# Editing a minibinder against an ArsR/SmtB family regulator

A single phenylalanine, the only aromatic residue in the binding site, lay among leucines, alanines and a few charged side chains. This mostly helical surface belonged to the target, a metalloregulator of the ArsR/SmtB transcription factor family from Acidobacteriota. All structures and changes in binding were predicted by computation, and none was checked by experiment.

Target sequence: MTPRAKSAASETPQAGKTPRLTRAQRTSILKALADPKRFELLERIARSQCPLGCSEAMEALAIAPATLSHHIKELHTSGLIDVRREGKFAFLSIKPHVLEAIAEGLASLARPNCGRS

Starting binder: NKKKKKKKKKKKEKKEILQIFYNIMSILLLVHPGNKKKLGRLIRAIVKQIAEIFGVDPKEVNKFLKQLSKAKSMEEAQKIISKFFFKIAKKL

Modelled complex:
């Protein structure tokens, strides 16, 4: 019920270090990664040397436009991808620092720590 | 009947956990090409977690890590990862 669009994270100072994820951000990312088709989309975006077009993604995944739109929304809201619009087309690209942050969180679970994180 | 239902739920949860680990490891290779030292540390730590959770033989872990370090392409690395995770999934 807050209709305000948030132009997220771009105003956050980046010192070249991966910011720590909150618990909510981590949950959002893990949920976004759990769907097989959504992960296939993410994987194709990551493999592209250039931003991946939505028409190309839809054809490659053999999914309906509404399904693609849902997956893009989940990936974008979690912070895993950027969406850039050029006219009526949208182009998708990976945000590698977010993937690095979730991997760091998982790696810290493999090391003994008092937090049981 | 309850015993079978509980066992099926536990198996499903382990498959979901394994899928998440697979997804993260696969995508890390695609987005970390320039920071190999950090990537290597992350991969080793994640594989140790997998080995603990799923009871993977240390010899298989060492073989996987050695094969991955020798991979010359993203396609080869992904194939090595897929094979390792498939072996674990097969035992579930």
């Amino acid at each position: 019920m807050t209709p305000r669009a948030k132009s997220a994270a771009s105003e956050t100072p980046q010192a070249g270090k991966t910011p720590r994820l909150t618990r909510a951000q981590r949950t959002s990312i893990l949920k976004a990664l759990a769907d097989p088709k959504r992960f296939e989309l993410l994987e194709r975006i990551a493999r592209s040397q250039c931003p991946l077009g939505c028409s190309e993604a839809m054809e490659a995944l053999a999914i309906a436009p509404a399904t693609l739109s849902h997956h893009i929304k989940e990936l974008h809201t979690s912070g895993l991808i950027d969406v850039r619009r050029e006219g009526k087309f949208a182009f998708l690209s990976i945000k590698p620092h977010v993937l690095e942050a979730i991997a760091e969180g998982l790696a810290s679970l493999a090391r003994p720590n008092c937090g049981r994180s | 009947n309850k015993k079978k239902k509980k066992k099926k739920k536990k198996k499903k949860e382990k498959k979901e956990i394994l899928q998440i680990f697979y997804n993260i490891m696969s995508i890390l290779l695609l987005v970390h090409p320039g920071n190999k030292k950090k990537l290597g540390r992350l991969i080793r730590a994640i594989v140790k977690q997998i080995a603990e959770i799923f009871g993977v033989d240390p010899k298989e872990v060492n073989k996987f890590l050695k094969q991955l370090s020798k991979a010359k392409s993203m396609e080869e690395a992904q194939k090595i990862i897929s094979k390792f995770f498939f072996k674990i999934a097969k035992k579930l």

In the binder's first helix, Asn23 hydrogen-bonded to the backbone of target Leu33 and, together with Ile27, rested against target Phe39. The second helix ran along target residues Glu100 to Ala110. Each round edited the reference, meaning the best binder so far.

## Round 1: Position 78

Glutamine 78, which grazed target Arg47 from the binder's fourth helix, was changed to asparagine. The edit was predicted to be tolerated, and the starting design remained the reference. The shorter amide made no lasting contact, suggesting that the original one contributed little.

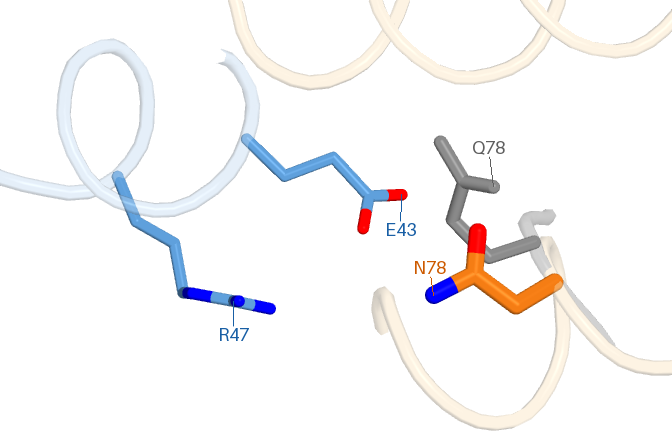
Glutamine 78 (gray) to asparagine (orange), with target Glu43 and Arg47 (blue). Here and below, any dashes link polar atoms that lie close in one sampled model; only those that persist from model to model count as bonds in the text.

## Round 2: Positions 31 and 42

Valine 31 to proline was paired with leucine 42 to isoleucine. The valine, in the first helix, touched target Ile94 and Leu99; the leucine, in the second, met target Ala103 and Glu104. The predicted effect was negative, and both edits were dropped. The complex could not be modelled reliably. Proline may have disturbed the helix, but neither edit was tested alone.

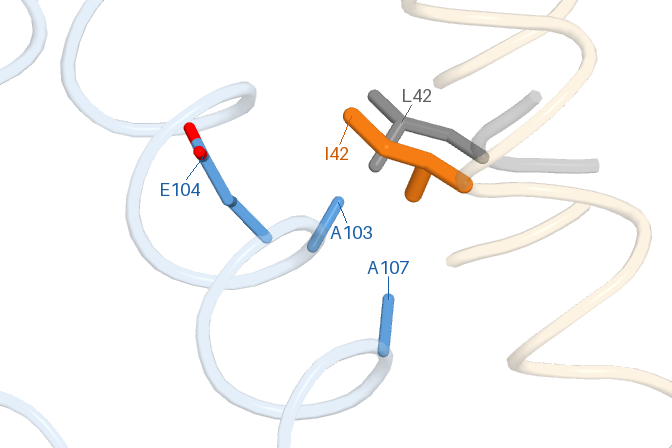
Leucine 42 to isoleucine, with target Ala103, Glu104 and Ala107.

## Round 3: Position 30

The binder's leucine 30, lying against target Ala46 and Arg47 near the end of the first helix, became phenylalanine. This was expected to reduce affinity and was not kept. No dependable binding arrangement emerged, so contacts could not explain the loss.

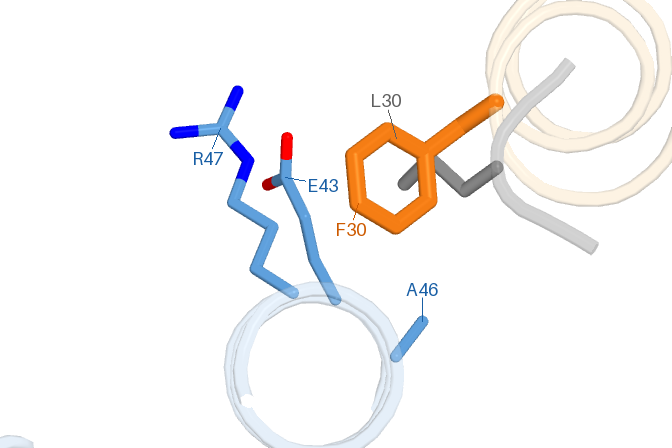
Leucine 30 to phenylalanine, with target Glu43, Ala46 and Arg47.

## Round 4: Positions 16 and 46

Glutamate 16 to isoleucine accompanied isoleucine 46 to leucine. The glutamate, in the first helix, had no stable target partner, while isoleucine 46, in the second, only brushed target Leu106. The pair was expected to enhance affinity greatly, and this design became the reference.

Binder Ile16 still lacked a partner, but Leu46 settled against target Ala103 and Ala107. Elsewhere, binder Ile24 gained target Ile102, and binder Leu28 lost target Ala103. Leucine branches farther from the backbone than isoleucine, which may have helped it cover the small alanines, although this round could not separate the edits.

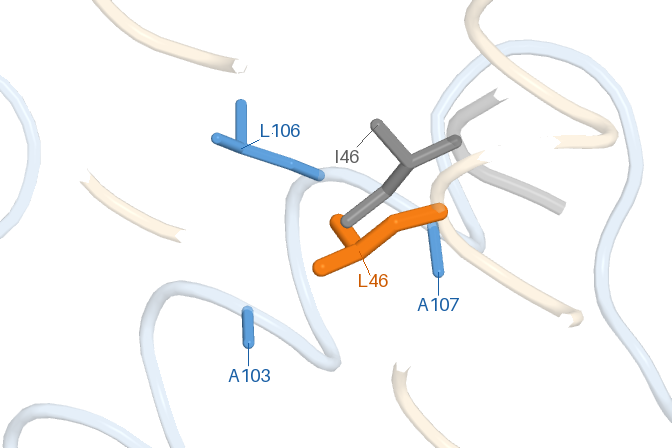
Isoleucine 46 to leucine, with target Ala103, Leu106 and Ala107.

## Round 5: Position 24

Isoleucine 24 to leucine altered a first-helix residue that touched target Leu33, Ile102, Ala103 and Leu106. The predicted effect was strongly positive, and the edit joined the reference.

Leu24 gave up target Leu106 and kept its other partners, while binder Ile20 reached target Leu33 and binder Leu28 regained target Ala103. Since the two isomers are equal in size, the benefit probably came from a shape that seated neighbouring residues better, or from leucine's greater preference for helices.

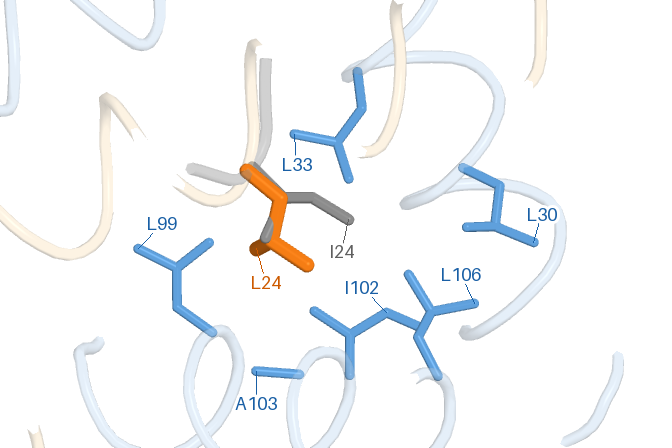
Isoleucine 24 to leucine, with target Leu33, Ile102, Ala103 and Leu106.

## Round 6: Positions 30 and 32

Leucine 30 to tyrosine was combined with histidine 32 to phenylalanine. The leucine touched target Ala46 and Arg47, and the histidine, in the loop after the first helix, hydrogen-bonded to target Glu100. Predicted affinity hardly moved, and the reference stood.

Tyr30 kept both partners and added a hydrogen bond to target Arg47, while Phe32 left target Glu100 for Pro96. Gains and losses may have cancelled. The hydroxyl might also explain why tyrosine was accommodated at position 30 when phenylalanine was not.

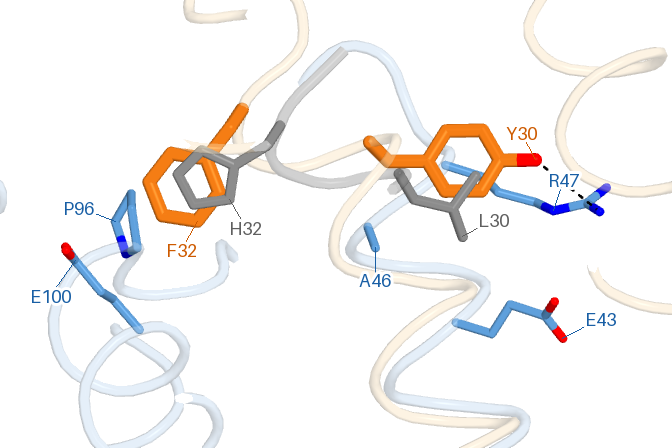
Leucine 30 to tyrosine and histidine 32 to phenylalanine, with target Ala46, Arg47, Pro96 and Glu100.

## Round 7: Positions 26 and 32

Serine 26 to isoleucine came with histidine 32 to phenylalanine. The serine skimmed target Glu43 from the first helix, and the histidine bonded to target Glu100. The predicted effect was neutral, and neither edit was retained. Ile26 remained peripheral, and Phe32 again met target Pro96, suggesting that the histidine's hydrogen bond was replaceable.

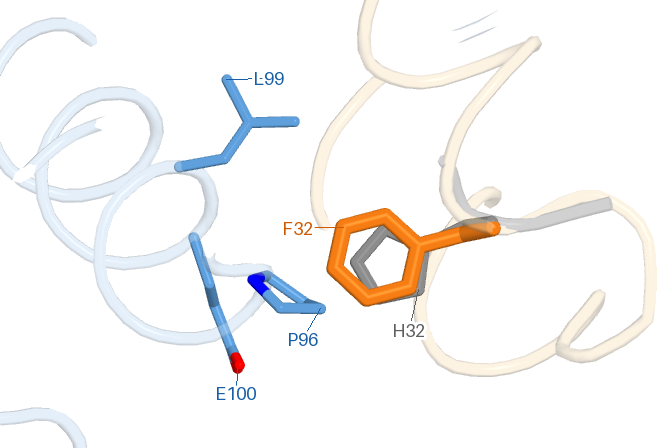
Histidine 32 to phenylalanine, with target Pro96, Leu99 and Glu100.

## Round 8: Position 30

Leucine 30 to arginine changed the binder residue facing target Ala46 and Arg47. It was predicted to be damaging and was discarded. Arg30 lost the alanine contact and brought its positive charge close to target Arg47, so repulsion was a likely cause. Binder His32 also parted from target Glu100.

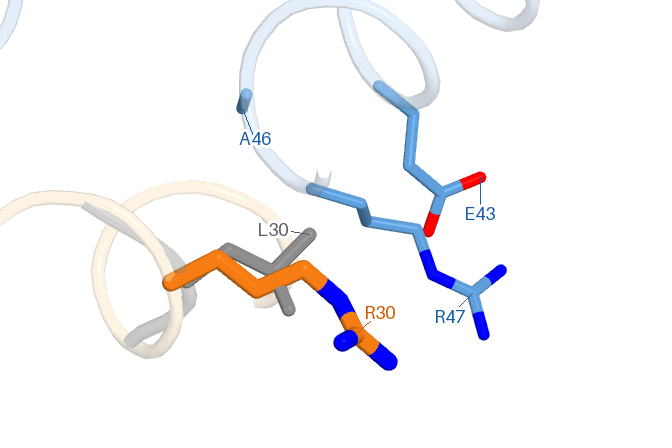
Leucine 30 to arginine, with target Glu43, Ala46 and Arg47.

## Round 9: Position 16

Isoleucine 16, by now just within reach of target Ala34, was returned to glutamate. The reversal was predicted to be tolerated, and the reference kept isoleucine. Glu16 made the same marginal contact, although binder Ile20 lost target Leu30. This indifference implied that leucine 46 had supplied most of the gain in round 4.

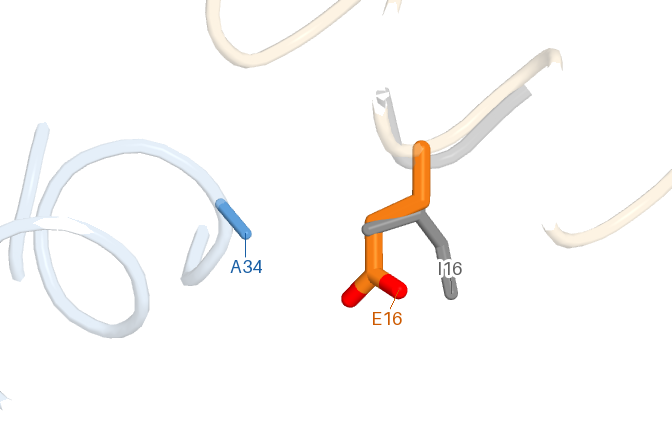
Isoleucine 16 to glutamate, with target Ala34.

## Round 10: Positions 27 and 30

The first helix received isoleucine 27 to leucine and leucine 30 to tyrosine. Isoleucine 27 sat among target Phe39, Leu42, Ala46 and Leu99, and leucine 30 beside target Ala46 and Arg47. Affinity was expected to stay about level, leaving the reference unchanged.

Leu27 lost the alanine but held the larger hydrophobic partners, and Tyr30 again hydrogen-bonded to target Arg47. Enough nonpolar packing apparently survived to accommodate the pair.

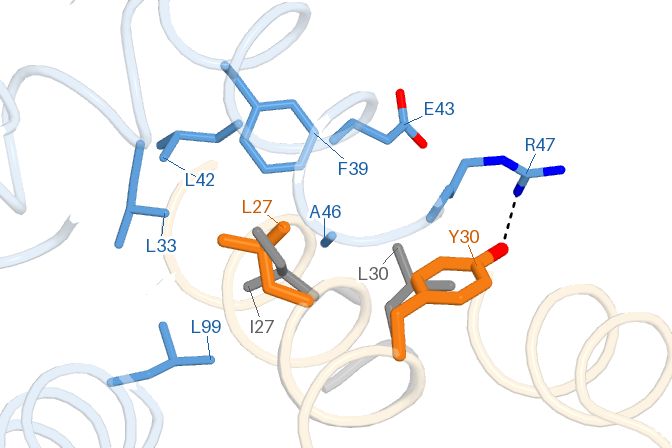
Isoleucine 27 to leucine and leucine 30 to tyrosine, with target Phe39, Leu42, Ala46, Arg47 and Leu99.

## Round 11: Position 20

Isoleucine 20, a first-helix residue touching target Leu30, Leu33 and Ala34, became leucine. The edit was expected to reduce affinity sharply and was rejected. Leu20 kept both target leucines but lost Ala34. Isoleucine's branch near the backbone may have suited this spot, though the contact change was small for so large an effect.

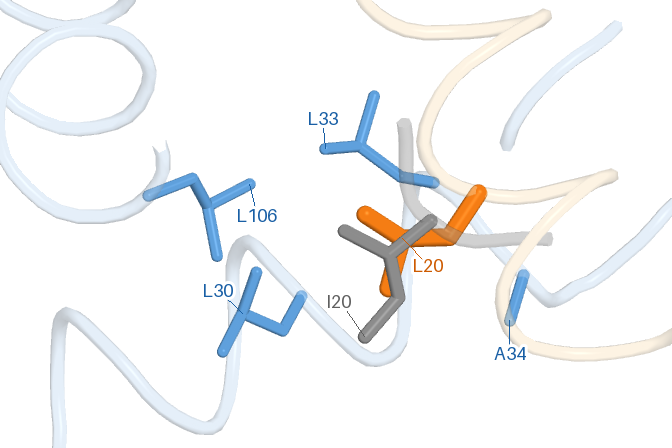
Isoleucine 20 to leucine, with target Leu30, Leu33 and Ala34.

## Round 12: Positions 21 and 46

Phenylalanine 21 to methionine was paired with leucine 46 to valine. The phenylalanine met target Leu106 from the first helix, while the leucine now spanned target Ala103, Leu106 and Ala107. The predicted effect was strongly negative, and the reference was retained.

Met21 still touched target Leu106, but Val46 reached only Ala103, a partner that binder Leu24 lost. Valine was plausibly too short, although removing the aromatic ring could also have mattered.

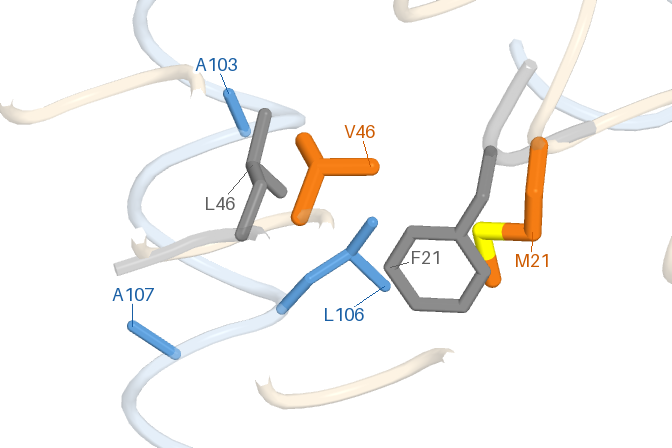
Leucine 46 to valine and phenylalanine 21 to methionine, with target Ala103, Leu106 and Ala107.

## Round 13: Position 78

Glutamine 78, in glancing contact with target Arg47, was changed to aspartate. The predicted effect was neutral, so the edit was not adopted. Asp78 formed a salt bridge with that arginine, and binder Lys38 formed one with target Glu104, while binder His32 lost target Glu100. Charge pairs often barely repay the cost of shedding water, which may have applied here.

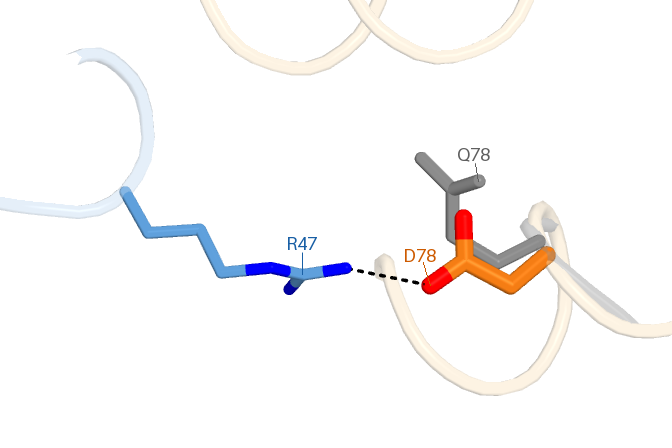
Glutamine 78 to aspartate, with target Arg47.

## Round 14: Positions 19 and 24

Glutamine 19 to isoleucine and leucine 24 to phenylalanine both fell in the first helix. The glutamine grazed target Leu33, and the leucine nestled against target Leu33, Ile102 and Ala103. Together they were predicted to be severely damaging, and neither was kept.

Ile19 had no persistent contact, whereas Phe24 added target Leu99 and Leu106. However, binder Ile20, Phe21 and Leu46 lost target Leu30, Leu106 and Ala103, respectively. The ring probably crowded its neighbours, though a contribution from position 19 could not be excluded.

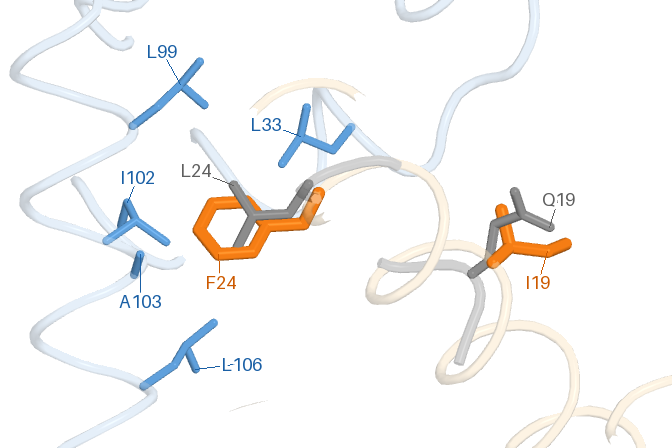
Leucine 24 to phenylalanine and glutamine 19 to isoleucine, with target Leu33, Leu99, Ile102, Ala103 and Leu106.

## Round 15: Position 38

Lysine 38 to glutamate reversed the charge of a second-helix residue salt-bridged to target Glu100. It was predicted to be tolerated, without displacing the reference. Glu38 lost the bridge and lay near the similarly charged target Glu104, but binder Arg41 paired with Glu104 and perhaps compensated.

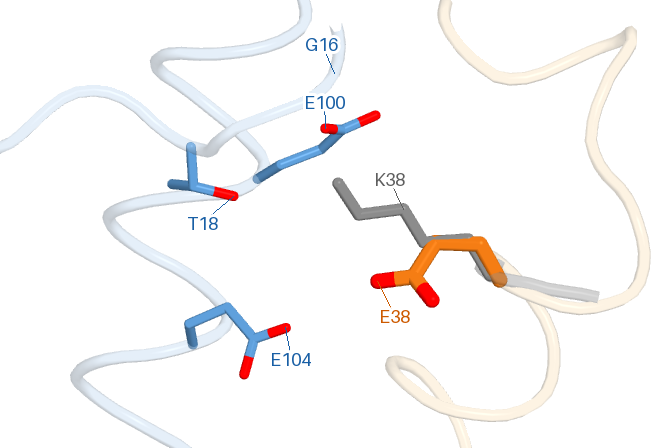
Lysine 38 to glutamate, with target Glu100 and Glu104.

## Round 16: Position 46

Leucine 46, covering target Ala103, Leu106 and Ala107, became phenylalanine. This was expected to reduce affinity greatly, and leucine stayed. Phe46 kept the same partners, while binder Ile20 lost target Leu30 and some contacts formed elsewhere. These changes gave no clear explanation, although the bulkier ring may have shifted how the helices sat.

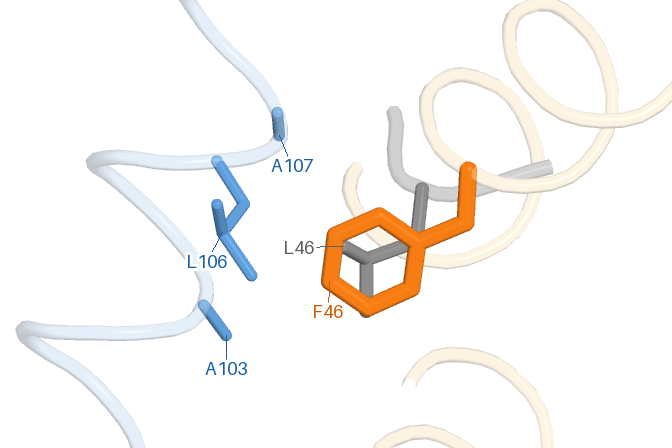
Leucine 46 to phenylalanine, with target Ala103, Leu106 and Ala107.

## The final design and the target's preferences

The best design came from round 5, with predicted binding far better than at the start. It carried glutamate 16 to isoleucine, isoleucine 24 to leucine and isoleucine 46 to leucine.

Final binder: NKKKKKKKKKKKEKKIILQIFYNLMSILLLVHPGNKKKLGRLIRALVKQIAEIFGVDPKEVNKFLKQLSKAKSMEEAQKIISKFFFKIAKKL

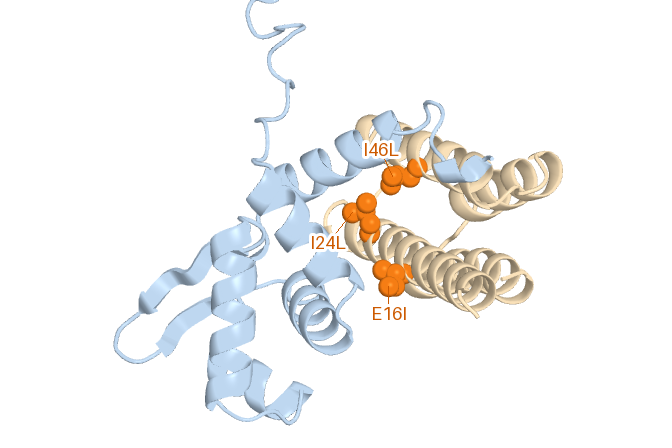
The final complex, with the target pale blue, the binder pale orange and side chains that differ from the start as orange spheres.

The predictions favored a closely fitted hydrophobic face on the binder, with isoleucine at 20 and leucine at 24 and 46. Binder Phe21, Ile27, Leu28, Val31 and Leu42 completed that face, while Asn23 and Gln49 hydrogen-bonded to the target backbone. Binder position 30 suited leucine and, in paired edits, accepted tyrosine. The substitutions tried at 16, 26, 32, 38 and 78 appeared to matter little, even when salt bridges changed.

The predictions argued against leucine at binder position 20, phenylalanine or arginine at 30, and phenylalanine at 46. Proline at 31, valine at 46 and phenylalanine at 24 were also suspect, though seen only alongside other edits. Overall, they favored medium-sized aliphatic side chains, with branching matched to each position, over added bulk or extra charge pairs.